Target, a ThiS family protein from Actinomycetes: MTQVRYFAAAAEAAGRHGESLAAATVGELRELMVARHGETLERVLSRCSLLVDGVASPDDVFLDDDTVVDVLPPFAGG

Starting antibody Fv, with heavy (H:) and light (L:) chains each numbered sequentially: VH: QVQLVESGGGLIQPGGSLRLSCAVSGFTFSKASMTWVRQAPGKGLEWVSVILRLGSTRYADSVVGRFTISRDNSKNTLYLQMNSLRAEDTAVYYCASELSRKSQSFALDYWGQGTLVTVSS VL: DIQMTQSPSTLSASVGDRVTITCRASQSFDNFAAWYQQKPGKAPKLLIYDTSKLQSGVPSRFSGSGSGTEFTLTISSLQPDDFATYYCQQIDGGFVLTFGQGTKVDIK

This is the structural model for those sequences.
Amino acid sequence: MTQVRYFAAAAEAAGRHGESLAAATVGELRELMVARHGETLERVLSRCSLLVDGVASPDDVFLDDDTVVDVLPPFAGG
Amino acid sequence: QVQLVESGGGLIQPGGSLRLSCAVSGFTFSKASMTWVRQAPGKGLEWVSVILRLGSTRYADSVVGRFTISRDNSKNTLYLQMNSLRAEDTAVYYCASELSRKSQSFALDYWGQGTLVTVSS
Amino acid sequence: DIQMTQSPSTLSASVGDRVTITCRASQSFDNFAAWYQQKPGKAPKLLIYDTSKLQSGVPSRFSGSGSGTEFTLTISSLQPDDFATYYCQQIDGGFVLTFGQGTKVDIK
Repeated sequence: MTQVRYFAAAAEAAGRHGESLAAATVGELRELMVARHGETLERVLSRCSLLVDGVASPDDVFLDDDTVVDVLPPFAGG
Repeated sequence: QVQLVESGGGLIQPGGSLRLSCAVSGFTFSKASMTWVRQAPGKGLEWVSVILRLGSTRYADSVVGRFTISRDNSKNTLYLQMNSLRAEDTAVYYCASELSRKSQSFALDYWGQGTLVTVSS
Repeated sequence: DIQMTQSPSTLSASVGDRVTITCRASQSFDNFAAWYQQKPGKAPKLLIYDTSKLQSGVPSRFSGSGSGTEFTLTISSLQPDDFATYYCQQIDGGFVLTFGQGTKVDIK
């Protein structure tokens, strides 16, 4: 399963700092995270970057069992 | 005012096919995850399949490759296509909903009355 | 997949008794559990979600607790309406839902 790590507001909304989920793509992973953690995470997640092994990745990127996905809320700029 | 109404059950021979339907009213269907759960006579609850809001699906090992879950949001209807039916598929089939806004346990808030599927020679 | 084992399988109790049902998972997780009540010929009814949260319309005599591999459902003072079969449920990271085998609560 893909390892998910939640940071800052995403961790607060998910109620945990990490978990493993079985998803084939970044888009499916988003759907599983929302299905698991509800509307609170959905709102936060809409503004997050998902980093696949450290690389910000769009929803169509494929995942595998060795992959780590970091869920990062946006940083305030300037 | 929530209603989930299953239909399409009946008697079928092994190897046959049936399509179950679940008509939903009383909540926004497109925002719900939908689930089939079955219960063999005198037995406990067994999860069968789930379809999430955006179409992701999962299946129990006992049915994967034979059953297909689908949804039609324009008709507020959940489906279960059951192929290659076996005697062990005999059960009451319930549809159930999870409103993704409410639960990390993926708790099934609303349930239909069930429809009986009997697979017998 | 997670295996869920409920204990006891059957219990006999009197109106007014405190009843505790235990559900044990085969693997330790930070997961949450749900609990359902089912009466003969009826669909299950959700009682408890997210381990300890009471579903709307469920009497406050029902409560849930637990973490890791062990979860409990407690009925603080059993009422005539509570004679039924109870199921626990979890979901794992593969999005597989698993129910316990059930606990039947009979009148003494």

Nothing here comes from a binding experiment; every structure and outcome is a computed prediction.

## Trial 1

H:Ser56, in CDR-H2, hydrogen-bonds to the target's Glu31 (target residues carry no prefix). Suppose H:p.Ser56Asp is present: is the antibody predicted to become a poorer binder?

Yes, a far poorer one. No reliable binding pose emerges, so the new contacts are unknown. The likely trouble is that a hydroxyl suited to Glu31 gives way to a carboxylate that repels it.

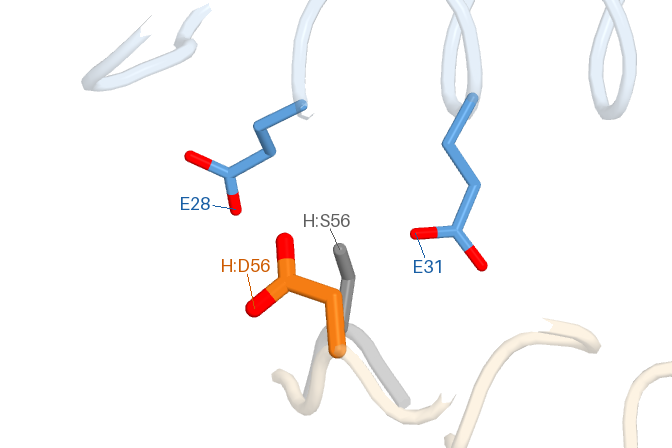
H:p.Ser56Asp laid onto the earlier design's pose near Glu28 and Glu31, with the old side chain gray, the new one orange and target residues blue. These views use one predicted model apiece and draw its polar contacts as dashes; the text goes by what most predictions agree on, which may be fewer bonds.

## Trial 2

L:Gly93, in CDR-L3, forms a backbone-to-backbone hydrogen bond with Ala22. Does L:p.Gly93Leu favour or disfavour predicted binding?

It strongly disfavours it, and the complex cannot be modelled with confidence. Where backbones approach this closely, there may be little room for leucine.

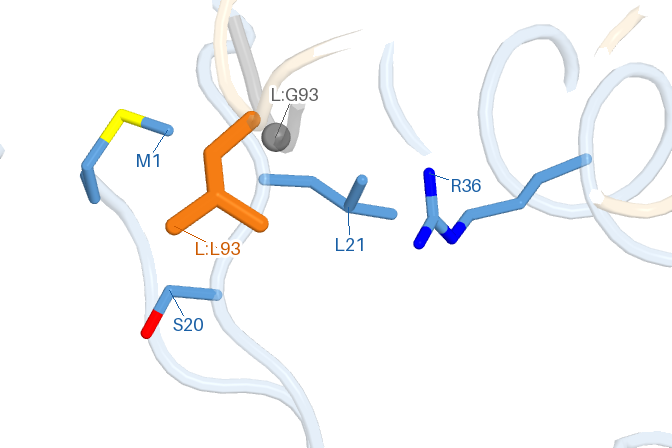
L:p.Gly93Leu with target Met1, Ser20, Leu21 and Arg36.

## Trial 3

H:Ser100, in CDR-H3, only grazes Glu39. What does H:p.Ser100Asp do to computed affinity?

Nothing meaningful, and the starting design remains the incumbent. The aspartate finds no lasting partner, and H:Arg101 stops resting against Glu39, which suggests that these contacts contribute little.

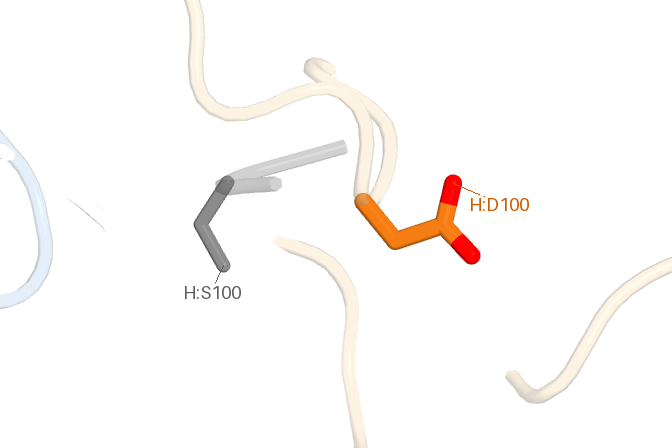
H:p.Ser100Asp, with the old binder laid onto the new pose and no target residue near enough to draw.

## Trial 4

H:Arg101 lies against Glu39, while L:Phe95 covers Leu32, Ala35 and Arg36 on a target helix. Is the H:p.Arg101Gly + L:p.Phe95Glu variant predicted to be a stronger or a weaker binder than the incumbent?

A much weaker one, with no dependable pose. Burying a charge on a largely nonpolar patch is probably costly, and glycine may loosen CDR-H3, but the effects cannot be separated.

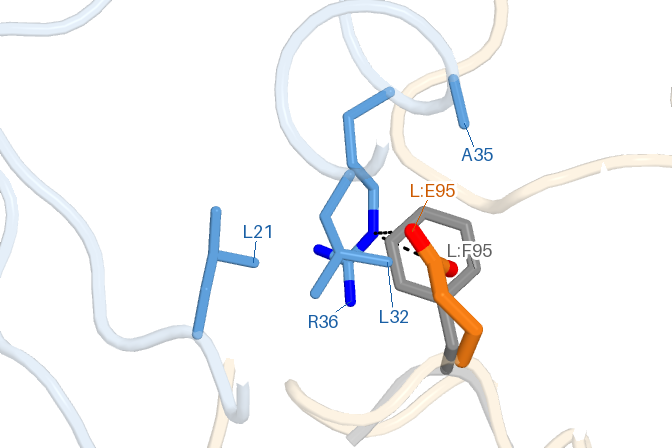
L:p.Phe95Glu with target Leu21, Leu32, Ala35 and Arg36.

## Trial 5

H:Gln104, in CDR-H3, leans on His37 and hydrogen-bonds to it. With H:p.Gln104His, would the modelled antibody be a poorer binder?

No, a better one, and it becomes the incumbent. Histidine keeps those interactions, adds packing against Ala14 and hydrogen-bonds to its backbone, although H:Arg53 loses a backbone hydrogen bond to Glu31. The rigid, polar ring seems well suited to bridging Ala14 and His37.

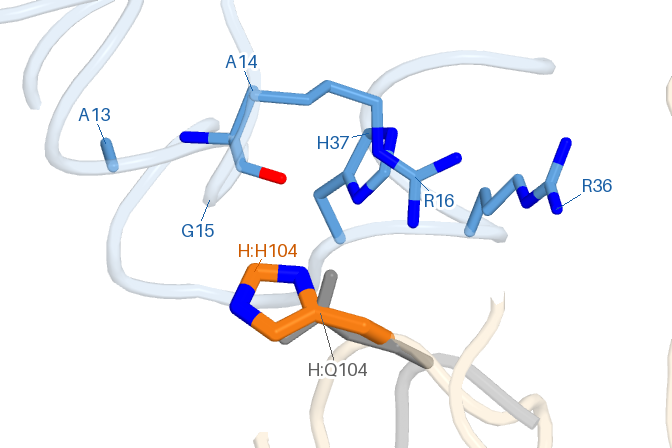
H:p.Gln104His with target residues including Ala14, Arg36 and His37.

## Trial 6

The ring of L:Phe95, in CDR-L3, spans Leu32, Ala35 and Arg36. Is L:p.Phe95Leu expected to favour or disfavour binding?

It disfavours it. Leucine reaches only Leu32, so hydrophobicity alone appears insufficient without the breadth of the aromatic ring.

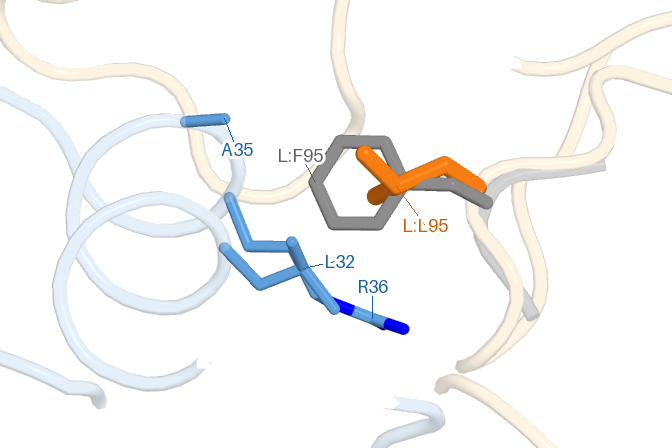
L:p.Phe95Leu with target Leu32, Ala35 and Arg36.

## Trial 7

H:Ser33, in CDR-H1, brushes Ala35, and H:His104 bridges Ala14 and His37. What does H:p.Ser33Ala + H:p.His104Lys do to predicted affinity?

It lowers it sharply, leaving no trustworthy pose. A flexible lysine might forfeit the ring's fit and bring positive charge near Arg16 and Arg36, though this trial isolates neither mutation.

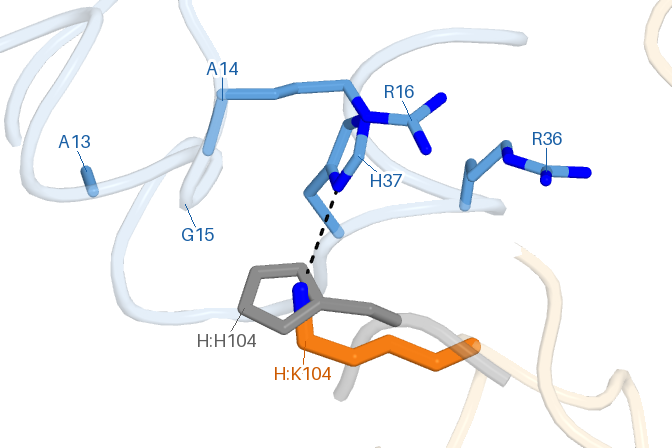
H:p.His104Lys with target residues including Ala14, Arg16, Arg36 and His37.

## Trial 8

H:Lys102, in CDR-H3, has no persistent contact with the target. Which better describes the modelled H:p.Lys102Asp variant: a stronger binder than the incumbent, or a weaker one?

A far stronger binder, and the mutation is carried forward. Aspartate hydrogen-bonds to the backbone of Glu39 and Thr40 and to the Thr40 side chain. These residues begin a helix, where exposed backbone NH groups typically welcome a carboxylate. That may explain why an acid suits this spot despite the neighbouring glutamate.

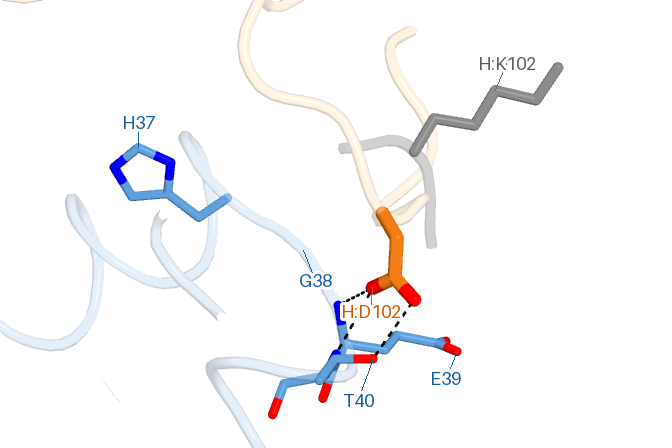
H:p.Lys102Asp with target His37, Gly38, Glu39 and Thr40.

## Trial 9

H:Ser33 sits just within reach of Ala35. Suppose H:p.Ser33Leu is present: does predicted binding become poorer?

Yes, much poorer. Leucine settles against Ala35, but H:Phe106 loses its own contact there and H:Leu52 comes away from Leu32. The added bulk seems to displace more useful neighbours.

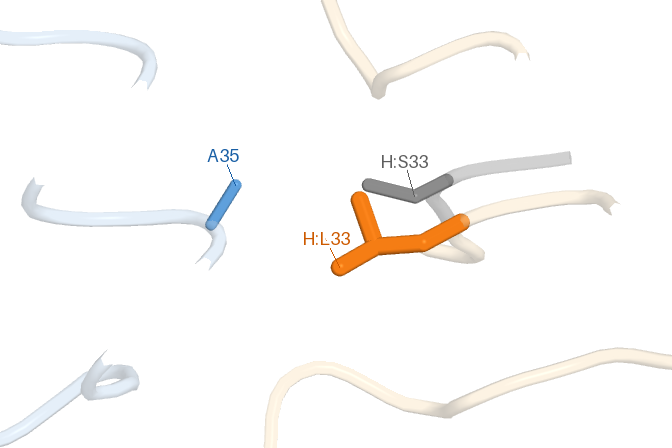
H:p.Ser33Leu with target Ala35.

## Trial 10

H:Phe106, in CDR-H3, rests against Ala35. Does H:p.Phe106Ser work for or against computed binding?

Against it. Serine makes only glancing contact with Arg36 and is probably too small and polar to cover the alanine's methyl group as the ring does.

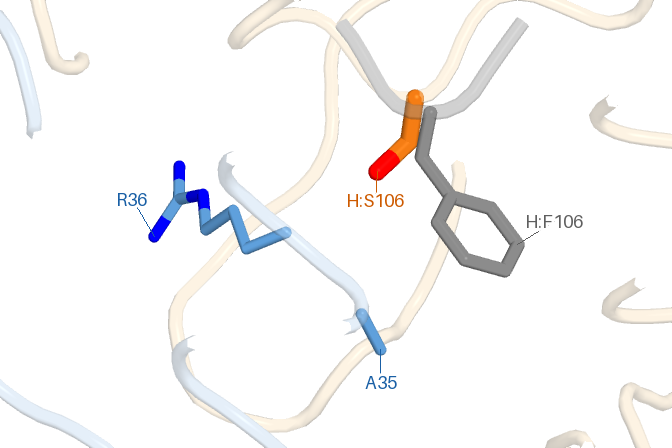
H:p.Phe106Ser with target Ala35 and Arg36.

## Trial 11

H:Glu98, in CDR-H3, scarcely meets Ala35, and L:Gly94, in CDR-L3, skims Met1 and Ala22. What does H:p.Glu98Lys + L:p.Gly94Tyr do to expected affinity?

It raises it, and both mutations join the incumbent. Lysine hydrogen-bonds to the Ala35 backbone, and tyrosine lies across Met1 and Ala22. H:Ser100 now packs against Glu39 and forms backbone and side-chain hydrogen bonds with it. Meanwhile, hydrogen bonds disappear from L:Asp30 to Arg16 and from L:Asn31 and L:Ile91 to Arg36. The gains apparently outweigh the losses, but neither mutation can take sole credit.

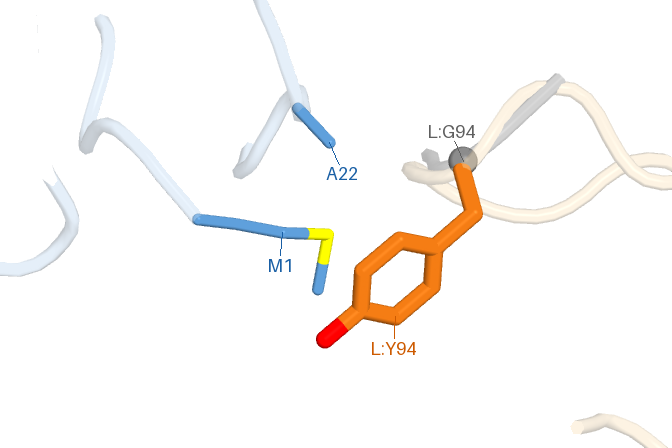
L:p.Gly94Tyr with target Met1 and Ala22.

## Trial 12

H:Ser33 lightly touches Ala35, while H:Leu52, in CDR-H2, nestles against Glu31, Leu32 and Ala35. Would H:p.Ser33Ala + H:p.Leu52Val make a poorer binder in the prediction?

No, one about as good as before, so the incumbent stays. Alanine has no stable contact, valine keeps all of leucine's partners, and H:Phe106 gains packing against Arg36. Slightly smaller side chains seem tolerable here, at least together.

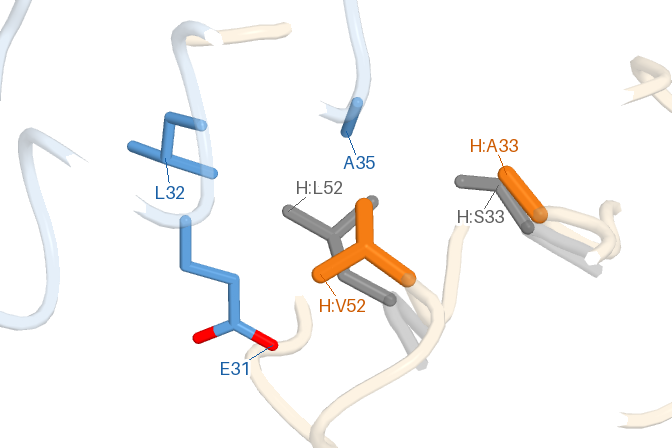
H:p.Ser33Ala + H:p.Leu52Val with target Glu31, Leu32 and Ala35.

## Trial 13

H:Ser100 now engages Glu39 through packing and through backbone and side-chain hydrogen bonds. In this setting, does H:p.Ser100Asp favour or disfavour predicted binding?

It does neither, and serine is retained. Aspartate keeps only the backbone bond and puts its charge close to that of Glu39. The contacts do not explain why this costs so little.

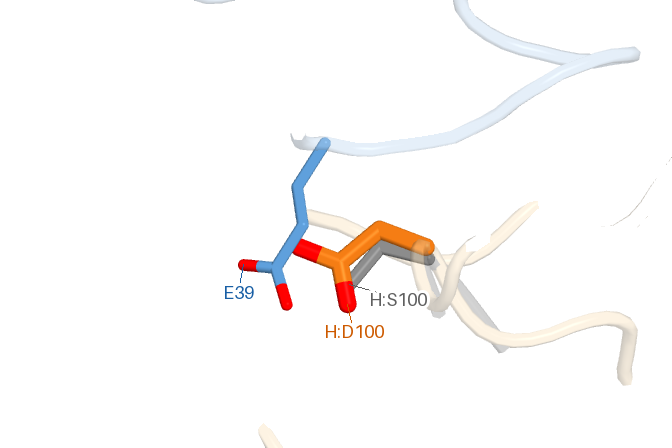
H:p.Ser100Asp with target Glu39.

## Trial 14

H:His104 packs against and hydrogen-bonds with Ala14 and His37, and by now its backbone also bonds to Arg36. What does the reversion H:p.His104Gln do to modelled affinity?

It lowers it. Glutamine touches Gly15 and His37 and keeps the Arg36 bond, but loses Ala14 and the hydrogen bond to His37. L:Phe32 also leaves Arg16. This supports the inference that histidine's bridge matters.

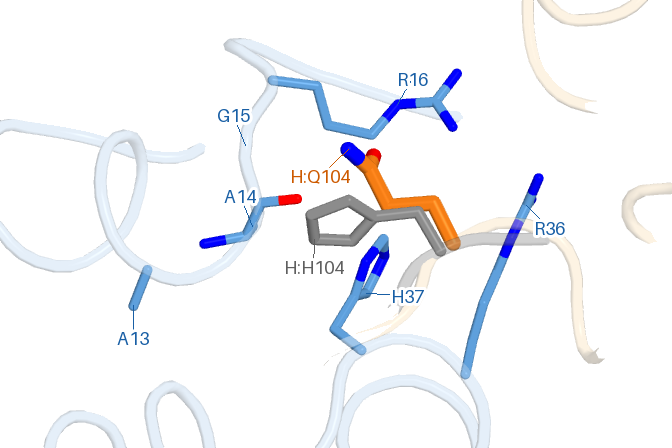
H:p.His104Gln with target residues including Ala14, Gly15, Arg36 and His37.

## Trial 15

L:Gly93 still pairs its backbone with that of Ala22. Is the L:p.Gly93Asp variant computed to bind more strongly than the incumbent, or more weakly?

More weakly. Aspartate preserves the bond and adds contact with Met1 and Ser20, yet L:Phe95 separates from Leu21 and H:His104 loses its backbone bond to Arg36. Taken with the leucine variant, this suggests that a side chain here disturbs how the antibody sits.

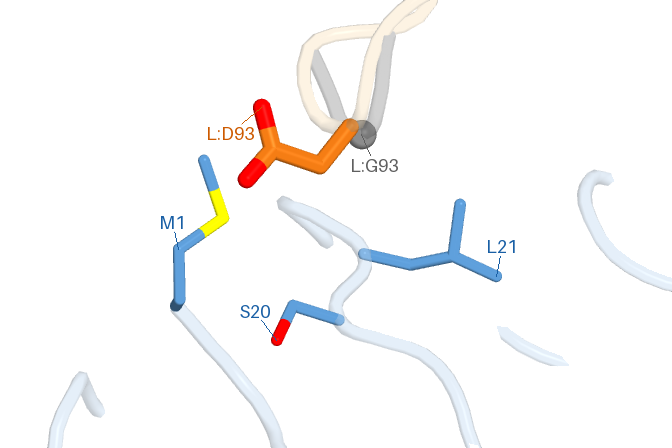
L:p.Gly93Asp with target Met1, Ser20 and Leu21.

## Trial 16

H:Leu52 fits against Glu31, Leu32 and Ala35. Suppose H:p.Leu52Tyr is present: is a poorer binder predicted?

Yes, a far poorer one. Tyrosine touches the same residues, but L:Phe95 loses contact with Ala35. Since valine is tolerated alongside H:p.Ser33Ala, crowding is plausible, although the contacts hardly account for so large a drop.

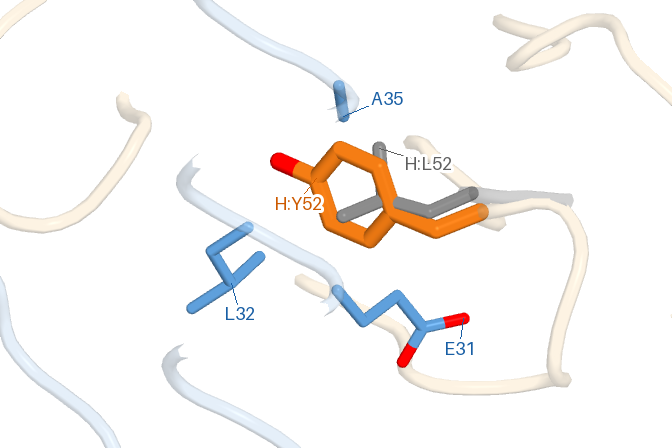
H:p.Leu52Tyr with target Glu31, Leu32 and Ala35.

## The resulting design

The best design overall carries H:p.Glu98Lys + H:p.Lys102Asp + H:p.Gln104His + L:p.Gly94Tyr. Its interface is modelled with confidence, and it is predicted to bind far better than the starting antibody.

Final sequence: VH: QVQLVESGGGLIQPGGSLRLSCAVSGFTFSKASMTWVRQAPGKGLEWVSVILRLGSTRYADSVVGRFTISRDNSKNTLYLQMNSLRAEDTAVYYCASKLSRDSHSFALDYWGQGTLVTVSS VL: DIQMTQSPSTLSASVGDRVTITCRASQSFDNFAAWYQQKPGKAPKLLIYDTSKLQSGVPSRFSGSGSGTEFTLTISSLQPDDFATYYCQQIDGYFVLTFGQGTKVDIK

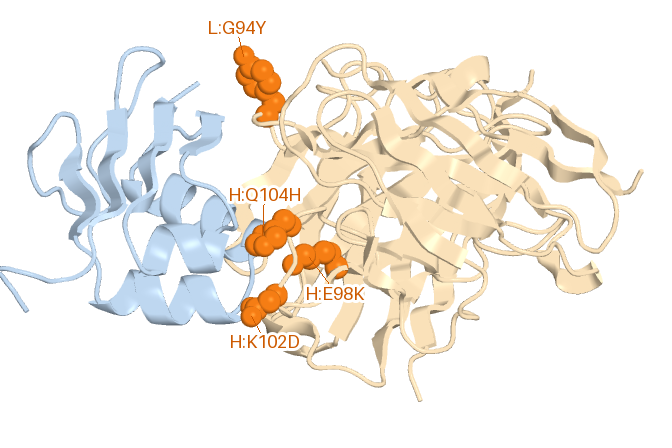
The whole final complex, with the target pale blue, the binder pale orange and side chains that differ from the start as orange spheres.

The predictions favour a snug hydrophobic cover over target Leu32 and Ala35, made of aromatic rings at L:Phe95 and H:Phe106 and a modest aliphatic side chain at H:Leu52. Beside it, the target's acids call for hydrogen-bond donors and positive charges: H:Ser56 for Glu31, H:Arg58 for Glu28 and H:Arg53 for Glu42, although neither arginine is tested by mutation.

They also favour side chains that engage the target's backbone. The clearest are a carboxylate at H:Asp102, facing Glu39 and Thr40, and a polar ring at H:His104, between Ala14 and His37. A long donor at H:Lys98, reaching Ala35, and an aromatic at L:Tyr94, over Met1 and Ala22, are supported as a pair.

For predicted binding, the changes to avoid are an acid facing Glu31, extra bulk at H:Ser33 or H:Leu52, a side chain at L:Gly93, and removal of the rings at L:Phe95, H:His104 or H:Phe106.